# Designing a minibinder against a putative acyl-CoA thioester hydrolase

Target, a putative acyl-CoA thioester hydrolase: MPGKQHEVNFRFLAQPTDVNFGGKVHGGMVMKWIDQAGYACAVAWSGAYCVTASVSGIQFVKPILIGDMVTVRARLIHTGRSSMHMAVDVLARDLRSDEHRLATSCVMVFVALDAPEGKPTPVPTWQPRDDHERLLQEQAMKLMNLSKEMEQLVDAHVAEGV

Starting binder: SEQESARPAVAVLPKGDSLSDEEYSSVSKAIFLLAQGAVEGDEEVAKENAELISAAYSKMSPEQRESLKNFLAAFAPRSEHVRKLLEEAER

Structure prediction before any mutation:
């Protein structure tokens, strides 16, 4: 149901197939999980086909080890007309502990389309429920403005032929 | 007490007593991949993971089944495999 699910959490054990040598989950796998969770949350919120528009502020804070319980959390923190801004976090926990470690965080933007190669379509408006969510929304809006400035710099660089 | 850590996390599949950590991890990952397959139109990924979830239904608690149903409802328009799972959850 569109406009009902603004947060998703996926939990699973980090497997030997997720890691490089040394038993730590490598960054490429973590980035795949982040994209998948953000995407699932965007579809759950909009009920539409979605595309990833940007990923900002990826921070790899702590390692994820084989056998950790991994939580990939995607939370909607701002909506535009057809866009959804997601705070995406990866938490890790040793099964013998109840302490969750923040391993990775980022903000993603998804755009809803009316068909797989279609045009942007409106999404339900998300409203913060408390002061914490309001602060997350303010943070998303700041990142959106910074991302627009970065896009302008990148576009200018590419337009110069290199 | 703990302020931020006390906010309930909305797990797509709540951890219960009925599944081992390995079973829980496998089913939770299958839900993750089913959603991806449904959206991307990857019939093989959607089918395989829907079957893994279906095989675990008898071990799921009513809470787990309800949470799964609420999450997957958004994906039903895109996948017959999701629709079939939702029909099983209604029985």
């Amino acid at each position: 149901m569109p406009g009902k699910q603004h947060e998703v959490n996926f939990r699973f054990l980090a497997q030997p197939t997720d890691v490089n040598f040394g038993g730590k989950v490598h960054g490429g796998m973590v980035m795949k999980w982040i994209d998948q969770a953000g995407y699932a949350c965007a579809v759950a919120w909009s009920g539409a086909y979605c595309v990833t528009a940007s990923v900002s502020g990826i921070q790899f804070v702590k390692p994820i080890l084989i056998g950790d319980m991994v939580t990939v959390r995607a939370r909607l923190i701002h909506t535009g007309r057809s866009s959804m801004h997601m705070a995406v976090d990866v938490l890790a926990r040793d099964l013998r502990s109840d302490e969750h470690r923040l391993a990775t965080s980022c903000v993603m933007v998804f755009v809803a389309l009316d068909a797989p190669e279609g045009k942007p379509t409106p999404v339900p408006t998300w409203q913060p429920r408390d002061d914490h969510e309001r602060l997350l929304q303010e943070q998303a809006m700041k990142l959106m403005n910074l991302s627009k400035e970065m896009e302008q710099l990148v576009d200018a660089h590419v337009a110069e032929g290199v | 007490s703990e302020q931020e850590s006390a906010r309930p996390a909305v797990a797509v599949l709540p951890k219960g007593d009925s599944l081992s950590d390995e079973e829980y991890s496998s089913v939770s990952k299958a839900i993750f991949l089913l959603a991806q397959g449904a959206v991307e139109g990857d019939e093989e990924v959607a089918k395989e993971n829907a079957e893994l979830i279906s095989a675990a239904y008898s071990k799921m608690s009513p809470e787990q089944r309800e949470s799964l149903k609420n999450f997957l409802a958004a994906f039903a328009p895109r996948s017959e495999h999701v629709r079939k799972l939702l029909e099983e959850a209604e029985r």

All structures and outcomes here come from a model's predictions rather than measurements, and real binding may differ.

## Helices 1 and 3

Binder Arg78, in helix 3, rests against target Tyr49. What does R78F do to the starting design, our first template?

The variant is expected to be a much stronger binder and becomes the template. Phe78 keeps target Tyr49 and adds Val43 and Ala48, while binder Val39 now also reaches that tyrosine. An aromatic ring probably suits this largely nonpolar patch better than a flexible, charged side chain.

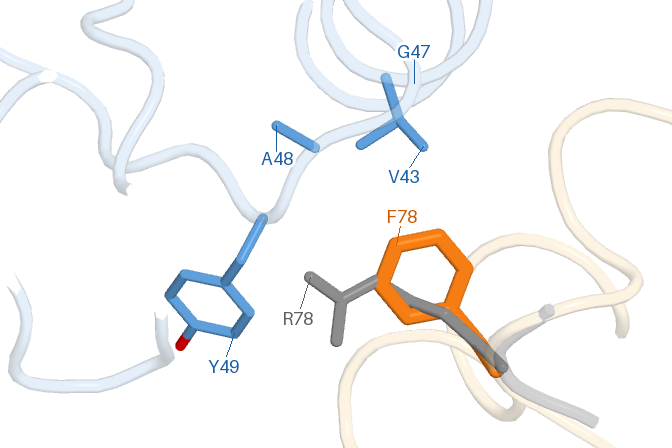
R78F is shown with the old side chain in gray, the new one in orange, and target Val43, Gly47, Ala48 and Tyr49 in blue. Only one of the repeated predictions is pictured each time, with dashes for its possible hydrogen bonds; the text counts only contacts that most of the models share.

In helix 1, binder Lys29 lies against target Phe12 and forms a salt bridge with Asp18. What follows when K29E reverses its charge?

A much weaker binder is expected, so Lys29 stays. Glu29 only grazes target Arg11 and Phe12, and despite some new packing elsewhere, the backbone hydrogen bond between binder Val12 and target Asn9 disappears. The likely cause is that attraction to the target's aspartate has turned into repulsion.

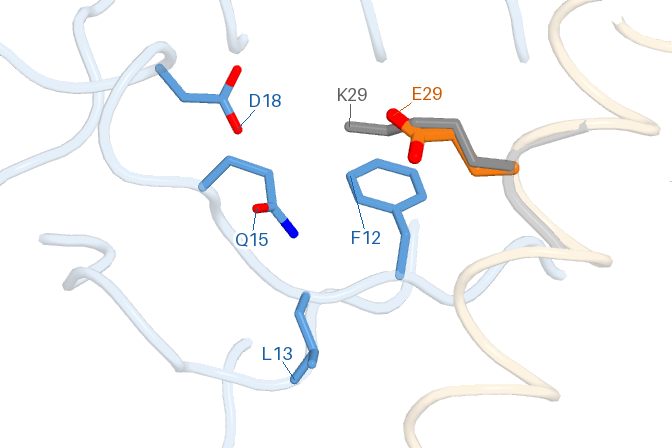
K29E is shown with target Phe12, Leu13, Gln15 and Asp18.

Farther along helix 1, binder Val39 nestles against target Tyr39, Val43 and Tyr49. How does the slightly longer side chain of V39L fare?

This variant is expected to be a weaker binder and is set aside. Leu39 still meets target Tyr39 and Val43 but loses Tyr49. Both side chains are hydrophobic, which suggests that valine's compact shape is what fits.

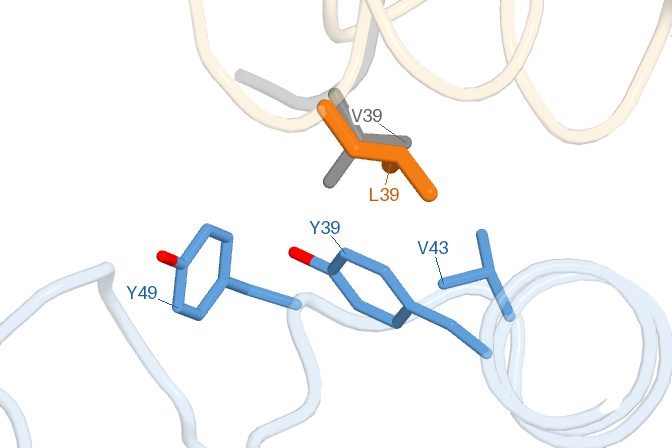
V39L appears beside target Tyr39, Val43 and Tyr49.

Binder Phe71, in helix 3, sits against target Val8, Phe10 and Ala40. What happens when F71N puts a small amide there?

The expectation is a much weaker binder, and the template is unchanged. The model cannot place this variant reliably, so its contacts offer no explanation. Plausibly, a polar side chain is a poor partner for this hydrophobic surface.

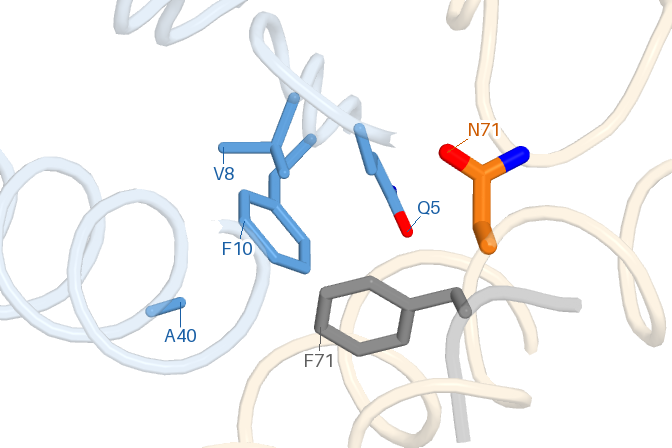
F71N is drawn with target Gln5, Val8, Phe10 and Ala40.

And what of F71L, which offers that same surface an aliphatic side chain in place of the ring?

It too is expected to be a much weaker binder, so Phe71 remains. Leu71 holds on to target Phe10 but misses Val8 and Ala40. Together, the two variants suggest that the site needs phenylalanine's reach and shape as well as its hydrophobicity.

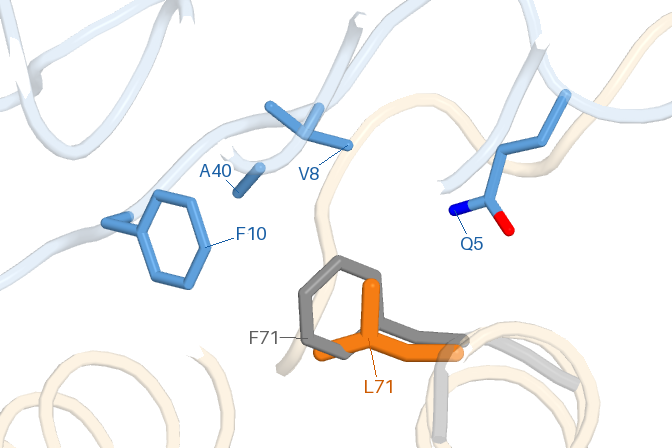
F71L is drawn with target Gln5, Val8, Phe10 and Ala40.

Back in helix 1, binder Lys29 engages target Phe12 and Asp18, while binder Leu33 just brushes target Gln36. What should we expect from K29R+L33E?

The pair is expected to give a stronger binder, and both substitutions enter the template. Arg29 keeps the lysine's contacts, adds packing against target Gln15 and hydrogen-bonds to the backbone of Leu13. Glu33 forms a salt bridge with target Lys32 and a hydrogen bond with target Gln36. Arginine's extra hydrogen-bond donors and glutamate's complementary charge could each help, but their contributions cannot be separated.

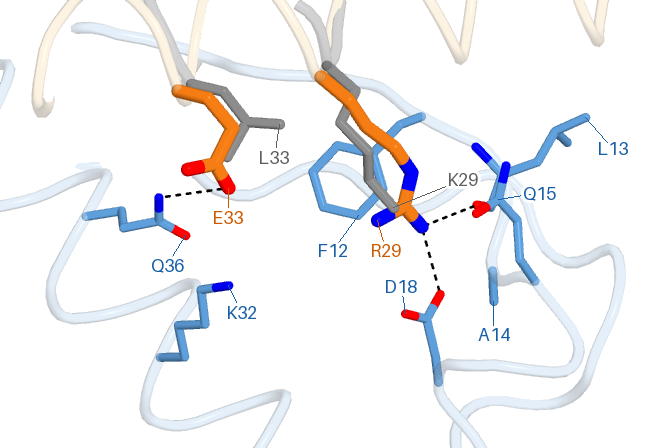
K29R+L33E is shown with target Phe12, Leu13, Ala14, Gln15, Asp18, Lys32 and Gln36.

## The N-terminal loop and helix 1

Ala9, in the binder's N-terminal loop, makes glancing contact with target Asn9 and Arg11. Does adding a hydroxyl through A9S matter?

Predicted binding is about the same, and the template keeps alanine. Ser9 hydrogen-bonds to target Glu7, but that bond may do little more than replace one with water.

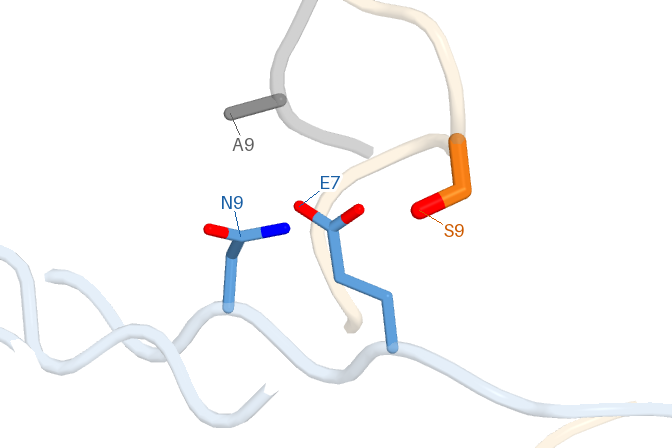
A9S is shown near target Glu7 and Asn9, with the old binder laid onto the new pose.

Binder Glu22, in helix 1, only skims target Leu13. What comes of removing its charge with E22Q?

The variant is expected to be neither a stronger nor a weaker binder and is not retained. Gln22 lightly touches target Leu13 and Gln15, so the position seems too peripheral for this change to count.

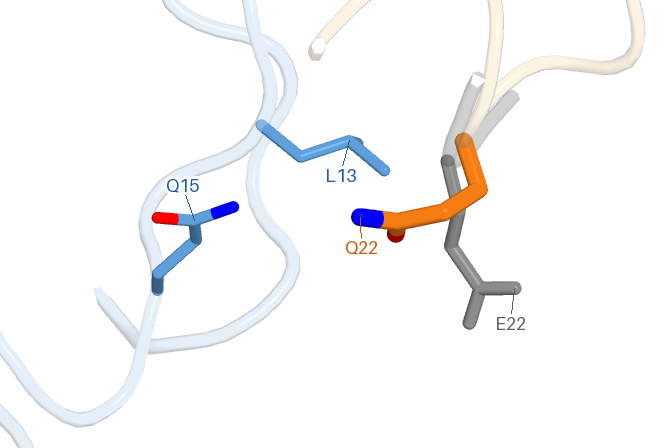
E22Q appears beside target Leu13 and Gln15.

Binder Phe32, in the middle of helix 1, presses against target Phe10, Phe12, Trp33, Gln36 and Ala37. How does F32M, exchanging the ring for a flexible chain, turn out?

It is expected to make a stronger binder, and Met32 joins the template. The methionine retains target Phe10, Phe12 and Gln36 while giving up Trp33 and Ala37. The contacts alone do not explain the gain, though a flexible nonpolar chain may settle here with less strain.

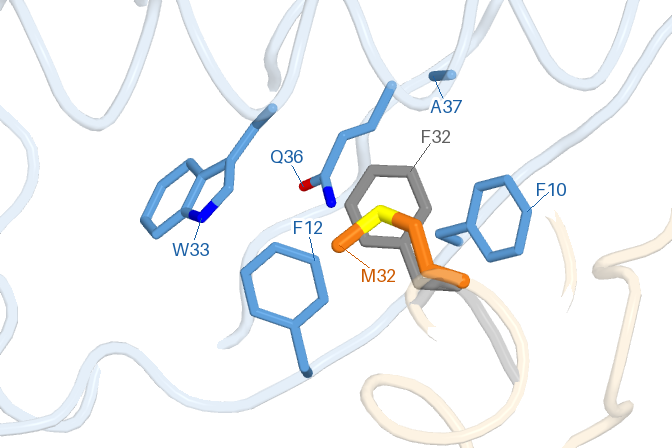
F32M is shown among target Phe10, Phe12, Trp33, Gln36 and Ala37.

In the binder's loop, Gln3 has no lasting contact with the target, and Ala9 now grazes target Glu7, Asn9 and Arg11. Where does Q3D+A9H lead?

An equally strong binder is expected, and neither substitution is kept. Asp3 finds no steady partner and His9 merely brushes target Arg11, so apparently neither is engaged enough to matter.

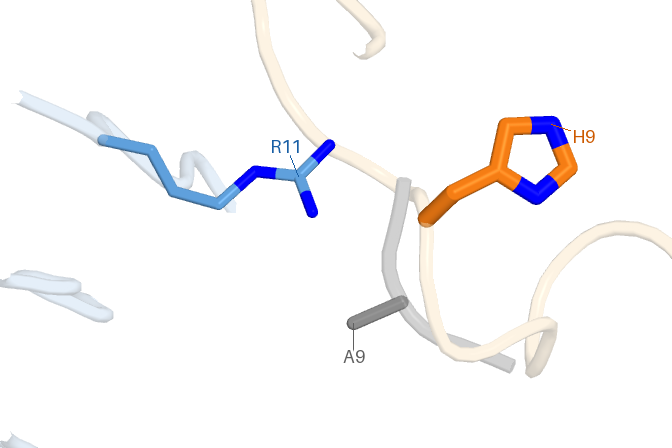
A9H is shown near target Arg11, with the old binder superimposed on the new pose.

On helix 1, binder Ser28 hydrogen-bonds to the backbone of target Arg11, and binder Gln36 touches and hydrogen-bonds to the target's own Gln36. What if S28W+Q36A enlarges one side chain and shrinks the other?

The result is expected to be a much weaker binder, and the template stands. Trp28 preserves the backbone bond and lies against target Asn9, Phe10 and Arg11, but Ala36 has no stable contact. The binder shifts, its Val12 leaving target Phe10 and its Arg29 leaving target Gln15. Tryptophan's bulk may displace the helix, the glutamine may be missed, or both.

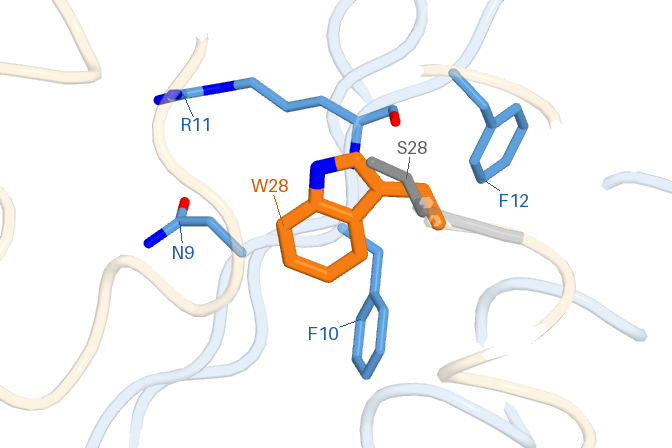
S28W is drawn with target Asn9, Phe10, Arg11 and Phe12.

## Helix 3 and the N-terminal loop

In helix 3, binder Ala74 touches target Ala44, and binder Phe75 covers target Ala40 and Val43. What is the effect of A74I+F75K?

We can expect a much weaker binder, so both substitutions are dropped. Ile74 reaches target Pro2, Ala44 and Gly47, whereas Lys75 keeps only Val43. Replacing a ring with a charge on a nonpolar patch is a plausible cause, although neither substitution is tested alone.

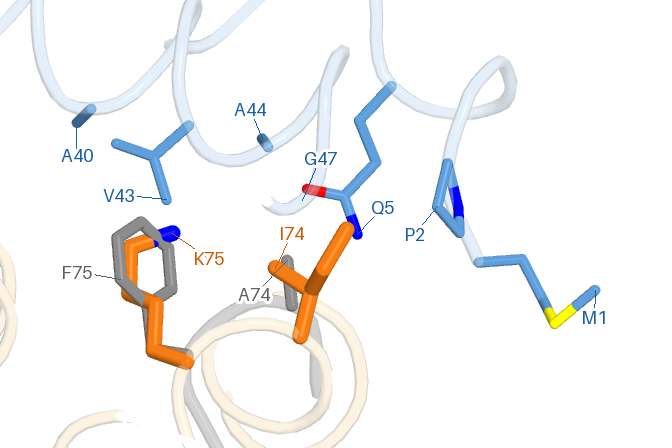
A74I+F75K is shown with target Met1, Pro2, Gln5, Ala40, Val43, Ala44 and Gly47.

Binder Ser5, early in the loop, has no regular partner on the target. Does the large ring of S5Y change anything?

Expected binding hardly moves, and Ser5 stays. Tyr5 makes only faint contact with target Arg73 and Arg75, probably too little to anchor this end of the loop.

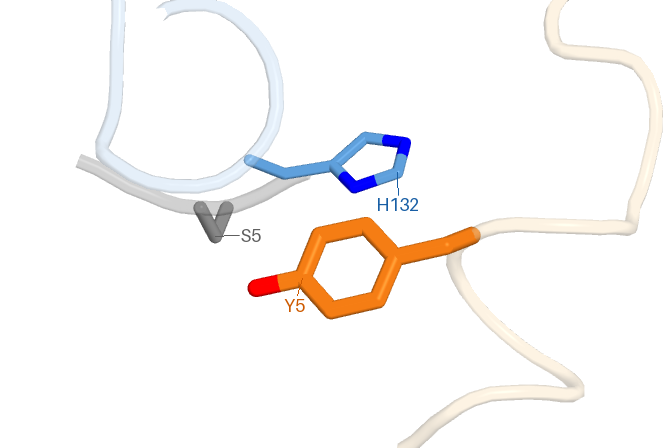
S5Y is shown with target His132, the old binder being overlaid on the new pose.

Farther along the loop, binder Ala11 leans on target Arg11. What does a longer, polar side chain bring in A11Q?

The variant is expected to be a comparable binder and is not adopted. Gln11 meets target Asn9 and hydrogen-bonds to Arg11. Hydrogen bonds also appear between the backbones of binder Val10 and target Asn9, and between binder Tyr24 and target Arg11. The cost of ordering these groups and stripping away their water may cancel the benefit.

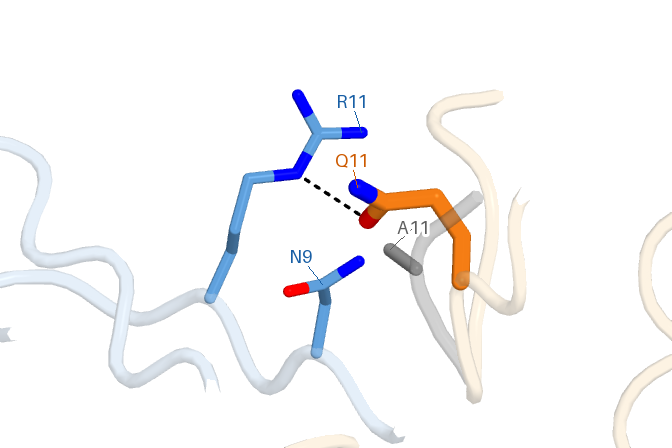
A11Q appears beside target Asn9 and Arg11.

Suppose the same alanine against target Arg11 gives way to a small polar residue. How does A11S compare with the template?

Again, a binder of similar strength is expected, and Ala11 remains. Ser11 only skims target Asn9, and binder Gln36 loses its packing against target Gln36. Position 11 seems to tolerate all three side chains without favoring any.

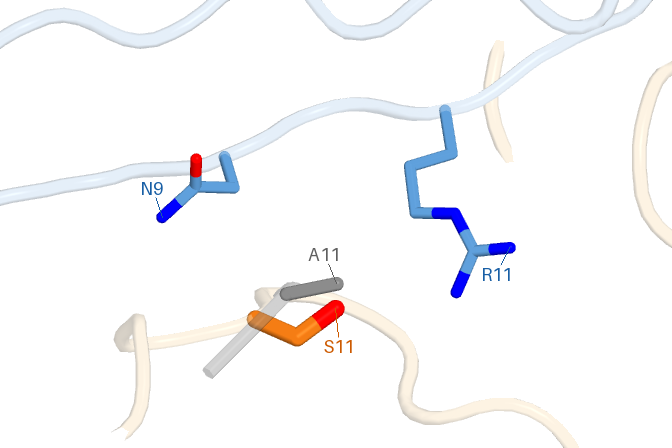
A11S appears beside target Asn9 and Arg11.

Return to binder Ala74, beside target Ala44. What does A74F do, with the neighboring Phe75 left in place?

Binding is expected to be essentially unchanged, so the template keeps Ala74. Phe74 contacts target Met1, Gln5 and Ala44, and binder Gln36 picks up target Tyr39, but binder Phe71 loses target Ala40. These gains and losses may balance. That a large residue is tolerated here also points, without proof, toward F75K as the costly half of the earlier pair.

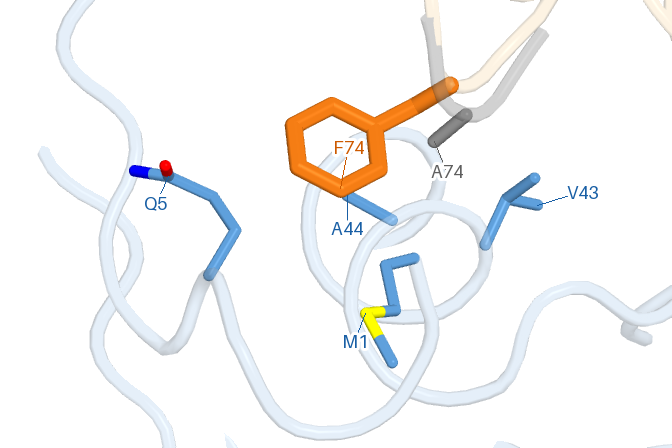
A74F is drawn with target Met1, Gln5, Val43 and Ala44.

## The whole interface

The best design carries K29R+F32M+L33E+R78F. It is expected to be a much stronger binder than the starting design, and its interface is predicted with confidence.

Final binder: SEQESARPAVAVLPKGDSLSDEEYSSVSRAIMELAQGAVEGDEEVAKENAELISAAYSKMSPEQRESLKNFLAAFAPFSEHVRKLLEEAER

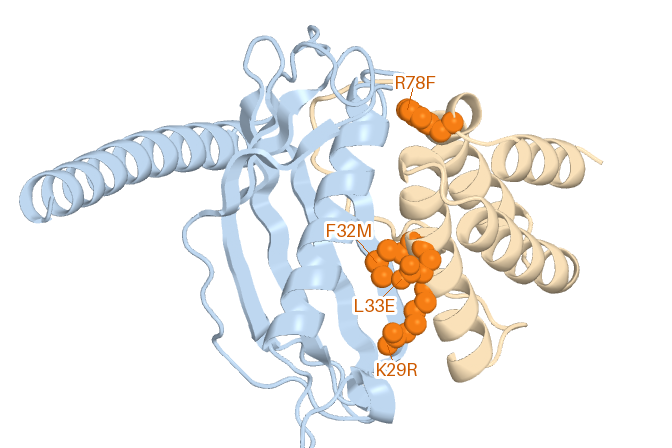
The final complex is shown with the target in pale blue, the binder in pale orange and the side chains that differ from the start as orange spheres.

What, then, does this target want? On binder helix 3, the predictions favor aromatic side chains: Phe71 against target Val8, Phe10 and Ala40, Phe78 against Val43 and Ala48, and probably Phe75 against Ala40 and Val43.

On binder helix 1, they favor compact valine at 39, flexible methionine at 32 and a positive charge at 29 facing target Asp18, with Arg29 and Glu33 doing well together. Binder Ser25, Ser28 and Val12 hydrogen-bond to the target's backbone, while the substitutions tried in the loop and at 22 make little predicted difference.

The predictions argue against a negative charge at binder position 29, leucine at 39, a smaller side chain at 71, and the pairs S28W+Q36A and A74I+F75K. They reward matching shape and charge more reliably than simply adding contacts.